Client: This site on a bacterial cytotoxin mixes greasy side chains with lysines and arginines, across helices, a strand and loops. How does a nanobody cover the nonpolar parts while accommodating the charges?

The target is: MSILRLKMSDETADLIRSLHPDIKRKIKAALQTVLSDPLSGKALKDELEGLQSFKVGKFRVIYKTTKDKGVIEVVTIGPRKTIYEETFRLLKRGKL

The starting nanobody is: EVQLVESGGGLVQAGGSLRLSCVASGINIGKETLAWYRQPPGNERDWVATILVDFTFYADSVKGRFTVSRDNAKNTLYLQMNSLEPEDTATYYCWDSNNNIWGQGTLVTVSS

Consultant: Every structure here comes from a model, and every binding effect is predicted from those structures, not measured. Numbering runs sequentially along each chain, without an antibody scheme, and all mutations are in the binder.

Client: In CDR1, T33 grazes target L6; in CDR2, L52 rests against target L6 and M8. Do T33I and L52V reduce binding?

Consultant: No, they increase predicted binding, and this candidate becomes the baseline. I33 lies against target L6, K7 and M8, and V52 keeps leucine's partners. Binder N98 gains a hydrogen bond to target M8's backbone, while binder T56 loses its backbone bond to target K28. Added nonpolar contact may help, though neither mutation is isolated.

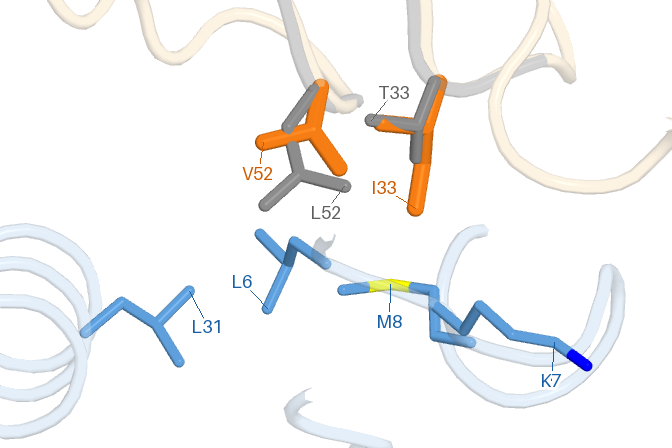
L52V and T33I beside target L6, K7, M8 and L31, with old side chains gray, new ones orange and target residues blue. Dashes in these pictures mark polar contacts in a single prediction; the description keeps to bonds found in a majority of the models.

Client: N98, in CDR3, now bonds to target M8's backbone. Would I regret ordering N98D?

Consultant: Probably; predicted binding gets worse. D98 only skims target K7 and M8, and binder K31 loses its salt bridge to target D14. Aspartate's inability to donate a side-chain hydrogen bond may matter.

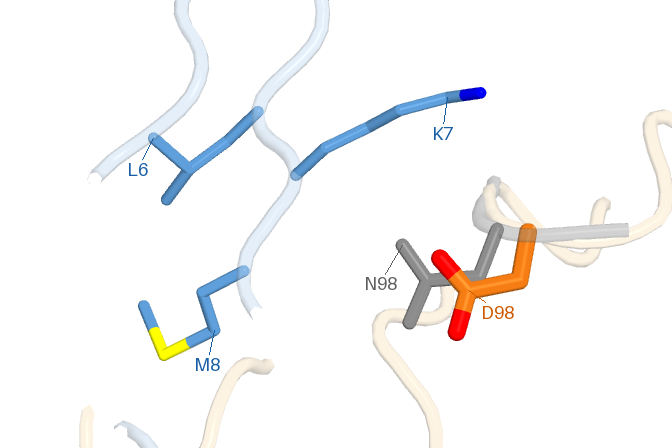
N98D beside target L6, K7 and M8.

Client: CDR2's F55 nestles among target I16, K24, I27, K28 and L31. Suppose F55I comes with N98M, at that hydrogen-bonding asparagine. What happens?

Consultant: Binding is expected to weaken sharply. No reliable bound arrangement emerges, so contacts can't explain it or apportion blame.

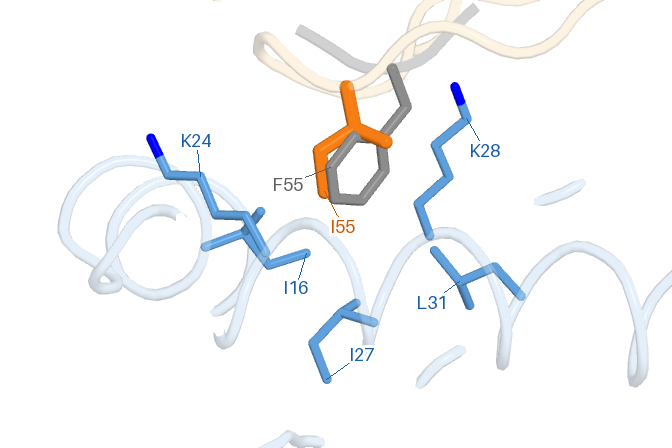
F55I among target I16, K24, I27, K28 and L31.

Client: I33 covers target L6, K7 and M8. Good or bad for binding: I33D?

Consultant: Very bad, by prediction. The complex is uncertain, but placing a charge against leucine and methionine plausibly costs too much lost hydration.

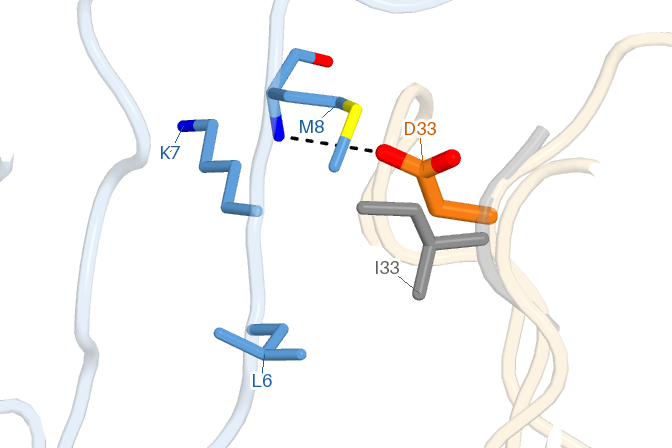
I33D near target L6, K7 and M8.

Client: V52 touches target L6 and M8. Is binding lower or higher after V52M?

Consultant: Lower, as modelled. Yet M52 adds target L31 to those partners, and binder T56 regains its bond to target K28, so the contacts don't explain the drop.

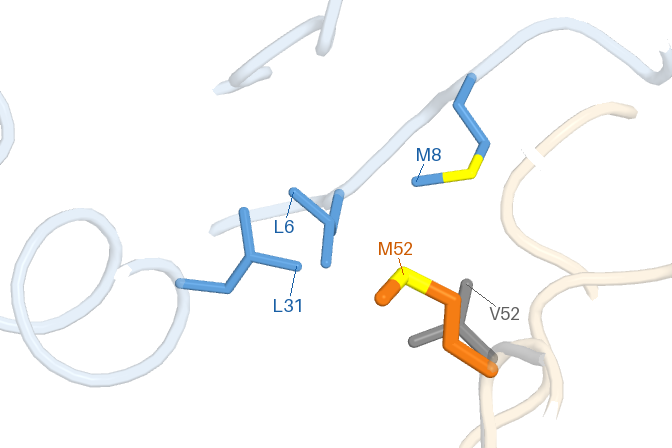
V52M beside target L6, M8 and L31.

Client: CDR2's F57 contacts target K28, L31, Q32 and L35, while CDR3's N100 brushes target R5. Do F57Y and N100K weaken binding?

Consultant: Yes, they are predicted to. Y57 hydrogen-bonds to target K28's backbone but leaves L31 and L35, and K100 finds no lasting partner. The hydroxyl may suit those leucines poorly, or target R5 may repel the lysine.

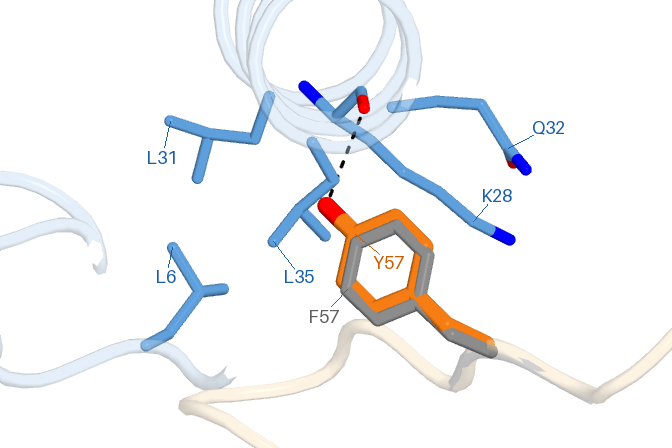
F57Y near target K28, L31, Q32 and L35.

Client: I33 spans target L6 to M8, and F55 sits against the helices around target I27. Do I33V and F55L reduce binding?

Consultant: Yes, computed binding falls. V33 keeps only target L6, L55 loses target I27 and L31, and binder V52 leaves target L6. The smaller side chains may leave gaps.

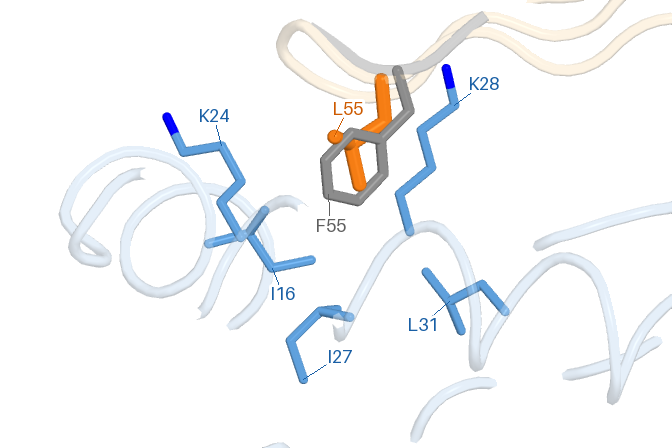
F55L among target I16, K24, I27, K28 and L31.

Client: CDR2's D54 forms a salt bridge with target K24. Would I regret ordering D54A with that same I33V?

Consultant: Probably; modelled binding worsens. V33 again holds only target L6 and A54 has no stable contact, although binder W47 picks up target L4. Lost packing or lost charge pairing could be responsible.

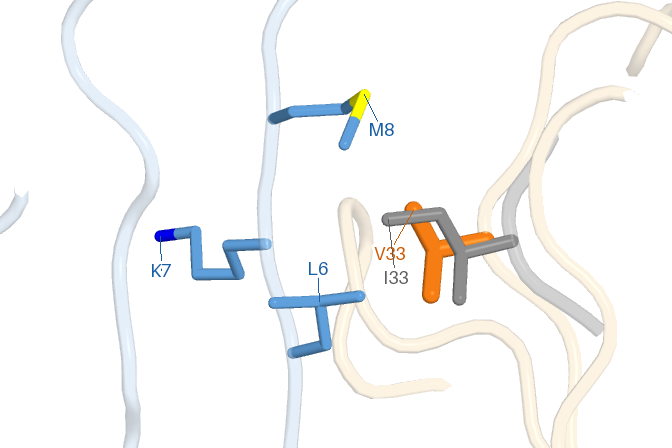
I33V beside target L6, K7 and M8.

Client: CDR2's V53 meets target A13, I16 and R17, and N98 still bonds to target M8. Suppose V53L and N98G are introduced?

Consultant: Predicted binding weakens greatly, with no dependable complex to inspect. Leucine might crowd the helix, or glycine might loosen CDR3.

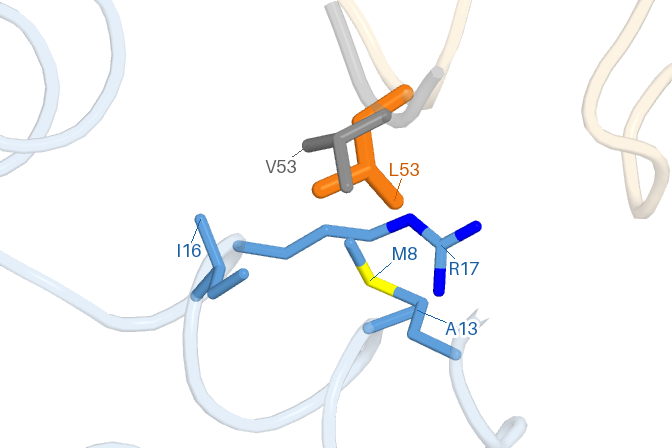
V53L near target M8, A13, I16 and R17.

Client: CDR1's K31 touches target D10 and pairs with D14; F57 lies along the target helix from K28 to L35. Good or bad: K31R with F57N?

Consultant: Very bad for predicted binding, and the binder's placement is unresolved. Arginine preserves the charge, so I suspect polar asparagine facing leucines, but that isn't isolated.

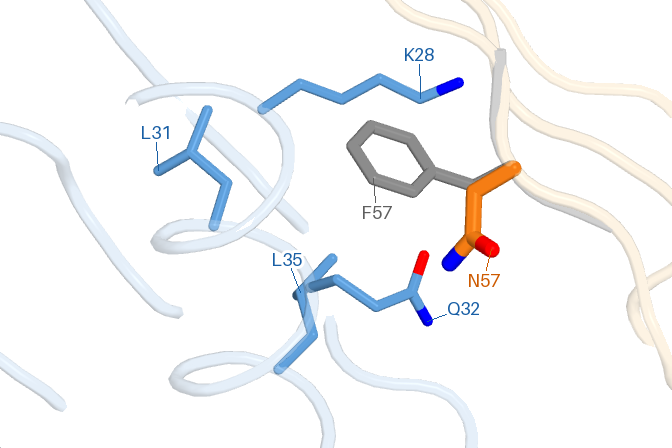
F57N, laid onto the earlier design's pose, beside target K28, L31, Q32 and L35.

Client: Is binding lower or higher after F57L alone, replacing the ring against target K28, L31, Q32 and L35?

Consultant: Higher, by prediction, so F57L joins the baseline. L57 keeps those partners except K28. Binder Y37 gains target R5, binder W47 gains target L35, and binder Y58 makes a backbone hydrogen bond to target Q32. Meanwhile binder G30, K31 and I33 lose their interactions with target R17, D14 and L6, respectively. Leucine may let the nanobody settle differently while keeping this patch nonpolar.

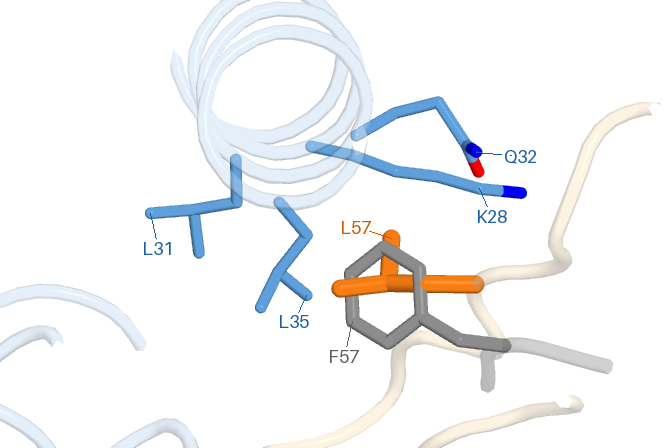
F57L against target K28, L31, Q32 and L35.

Client: V52 contacts target L6 and M8, and V53 target A13, I16 and R17. Do V52I and V53Y weaken binding?

Consultant: Yes, severely in the model, which gives no trustworthy arrangement. Both add bulk, so crowding is a reasonable guess.

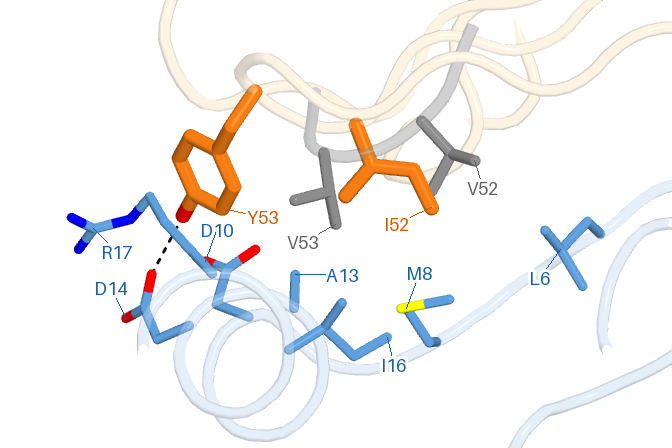
V53Y and V52I near target L6, M8, A13, I16 and R17.

Client: F55 still touches target I16, K24, I27, K28 and L31, and N100 now hydrogen-bonds to target R5. Do F55L and N100D reduce binding?

Consultant: No, predicted binding increases, and both enter the baseline. D100 forms a salt bridge with target R5, while L55 keeps target I16, K24 and K28. Binder D54 adds packing against target K24, and binder T56 recovers its bond to target K28. Binder I33, V52 and V53 lose target K7, L6 and I16, respectively. The charge pair may outweigh lost packing, but neither mutation appears alone.

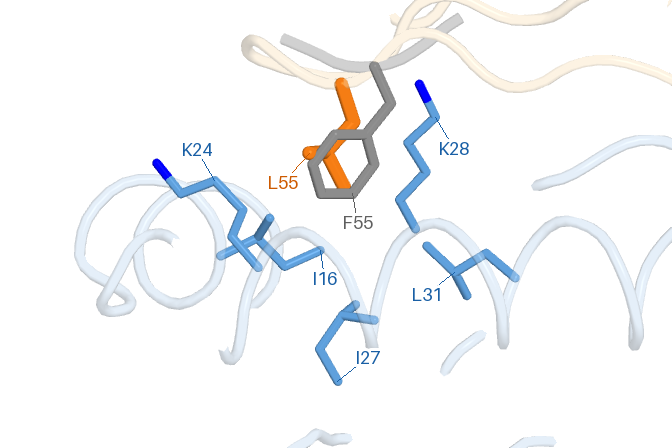
F55L beside target I16, K24, I27, K28 and L31.

Client: L57 now rests on target K28, L31 and Q32. Is L57I something I'd regret ordering?

Consultant: Probably; computed binding declines. I57 keeps those partners and adds target L35, so contacts offer no explanation. Branching nearer the backbone might fit less comfortably.

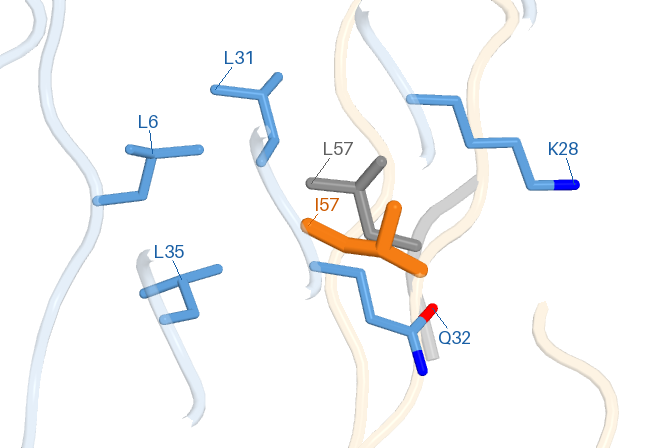
L57I near target K28, L31, Q32 and L35.

Client: CDR3's S97 hydrogen-bonds to target L6's backbone and makes a backbone bond to target K7. Suppose S97E is introduced?

Consultant: Little change is expected, and the baseline stays. E97 trades those bonds for packing against target K7. Binder E32 meets target A13 and forms a salt bridge with R17, but approaches like-charged D14, while binder L55 loses target I16. Gains and losses may cancel.

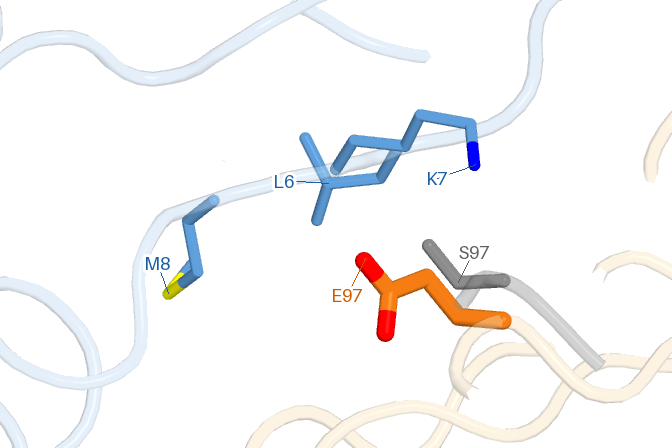
S97E beside target L6, K7 and M8.

Client: L55 touches target I16, K24 and K28, and L57 target K28, L31 and Q32. Good or bad: L55Y with L57R?

Consultant: Very bad, the prediction says, with no convincing complex. Arginine near target K28 could be repelled, and tyrosine's hydroxyl could be hard to bury.

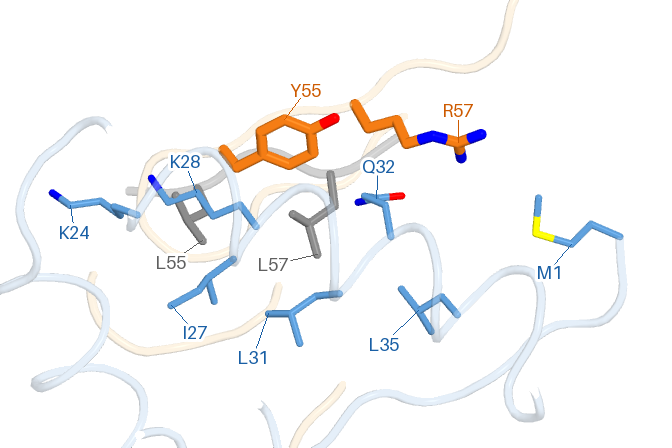
L55Y and L57R near target K24, I27, K28, L31, Q32 and L35.

Client: V53 now contacts target A13 and R17, with L57 still around target L31. Is binding lower or higher after V53Y and L57A?

Consultant: Far lower, as predicted, and the geometry is uncertain. Both candidates containing V53Y fare badly, suggesting crowding, but alanine also removes nonpolar surface.

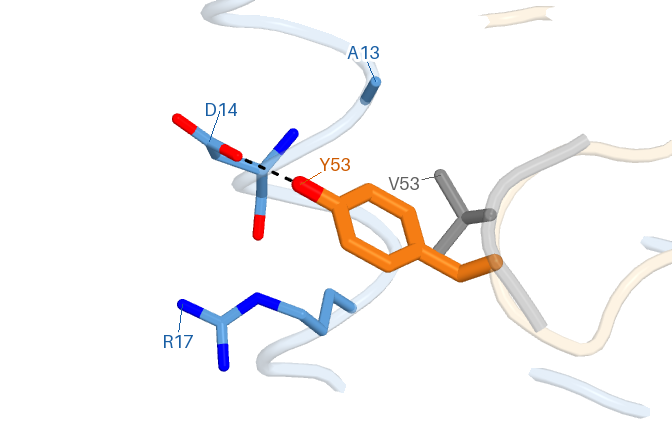
V53Y beside target A13, D14 and R17.

Client: CDR2's Y58 has its backbone bond to target Q32, and D100 pairs with target R5. Do Y58N and D100Q weaken binding?

Consultant: Yes, in the model they do. N58 and Q100 merely graze target Q32 and V71, respectively, and binder S97 loses its bond to target K7. Losing these polar links, including the salt bridge, probably contributes.

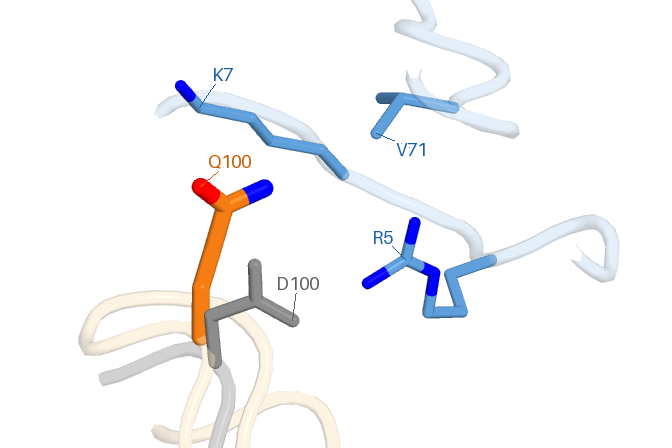
D100Q near target R5, K7 and V71.

Client: L57 meets target K28, L31 and Q32, and S97 bonds to target L6 and K7. Do L57F and S97N reduce binding?

Consultant: Yes, predicted binding drops steeply, leaving no reliable contacts to read. Phenylalanine reverses an earlier gain and asparagine may disturb bonding along the strand, but their shares are unknown.

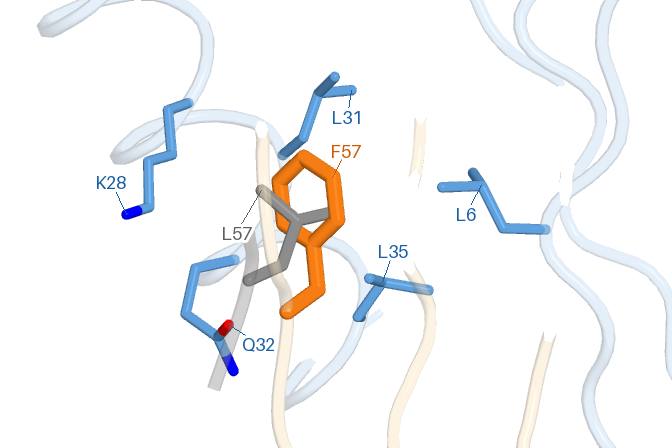
L57F beside target K28, L31, Q32 and L35.

Client: Which candidate is best overall?

Consultant: The one carrying T33I, L52V, F55L, F57L and N100D. It is predicted to bind far better than the start, with moderate confidence in its interface.

Its sequence is: EVQLVESGGGLVQAGGSLRLSCVASGINIGKEILAWYRQPPGNERDWVATIVVDLTLYADSVKGRFTVSRDNAKNTLYLQMNSLEPEDTATYYCWDSNNDIWGQGTLVTVSS

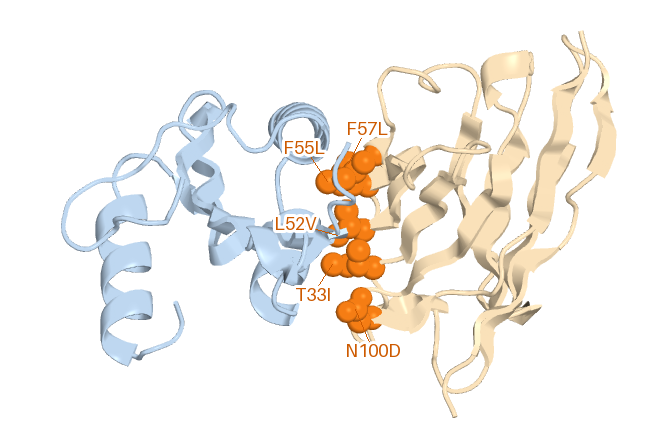
The whole final complex, with the target pale blue, the binder pale orange and side chains that differ from the start as orange spheres.

Client: So what does this target want from a binder?

Consultant: The predictions favor medium-sized aliphatic side chains at the center: binder I33 and V52 on target M8, V53 against target A13 and R17, and L55 and L57 along the target helix bearing K24 to Q32. Leucine at 57 has the cleanest support, beating phenylalanine and isoleucine in single mutations; leucine at 55 gains only in company with N100D.

Around that center, they favor acids facing the target's bases, binder D54 with K24 and binder D100 with R5. Binder T56, Y58 and S97 supply hydrogen bonds involving backbone, although 97 tolerates glutamate. Binder Y37, W95 and W102 cover target I3 to R5, and binder W47 meets target Q32 and L35, but none of these aromatics is varied.

They disfavor aspartate at binder 33 or 98 and methionine at 52. Less certainly, since the evidence comes from paired mutations, they disfavor shrinking 33, enlarging 53 and making 57 polar. Touching more residues is not enough: the predictions favor side chains whose shape and polarity suit the patch they face.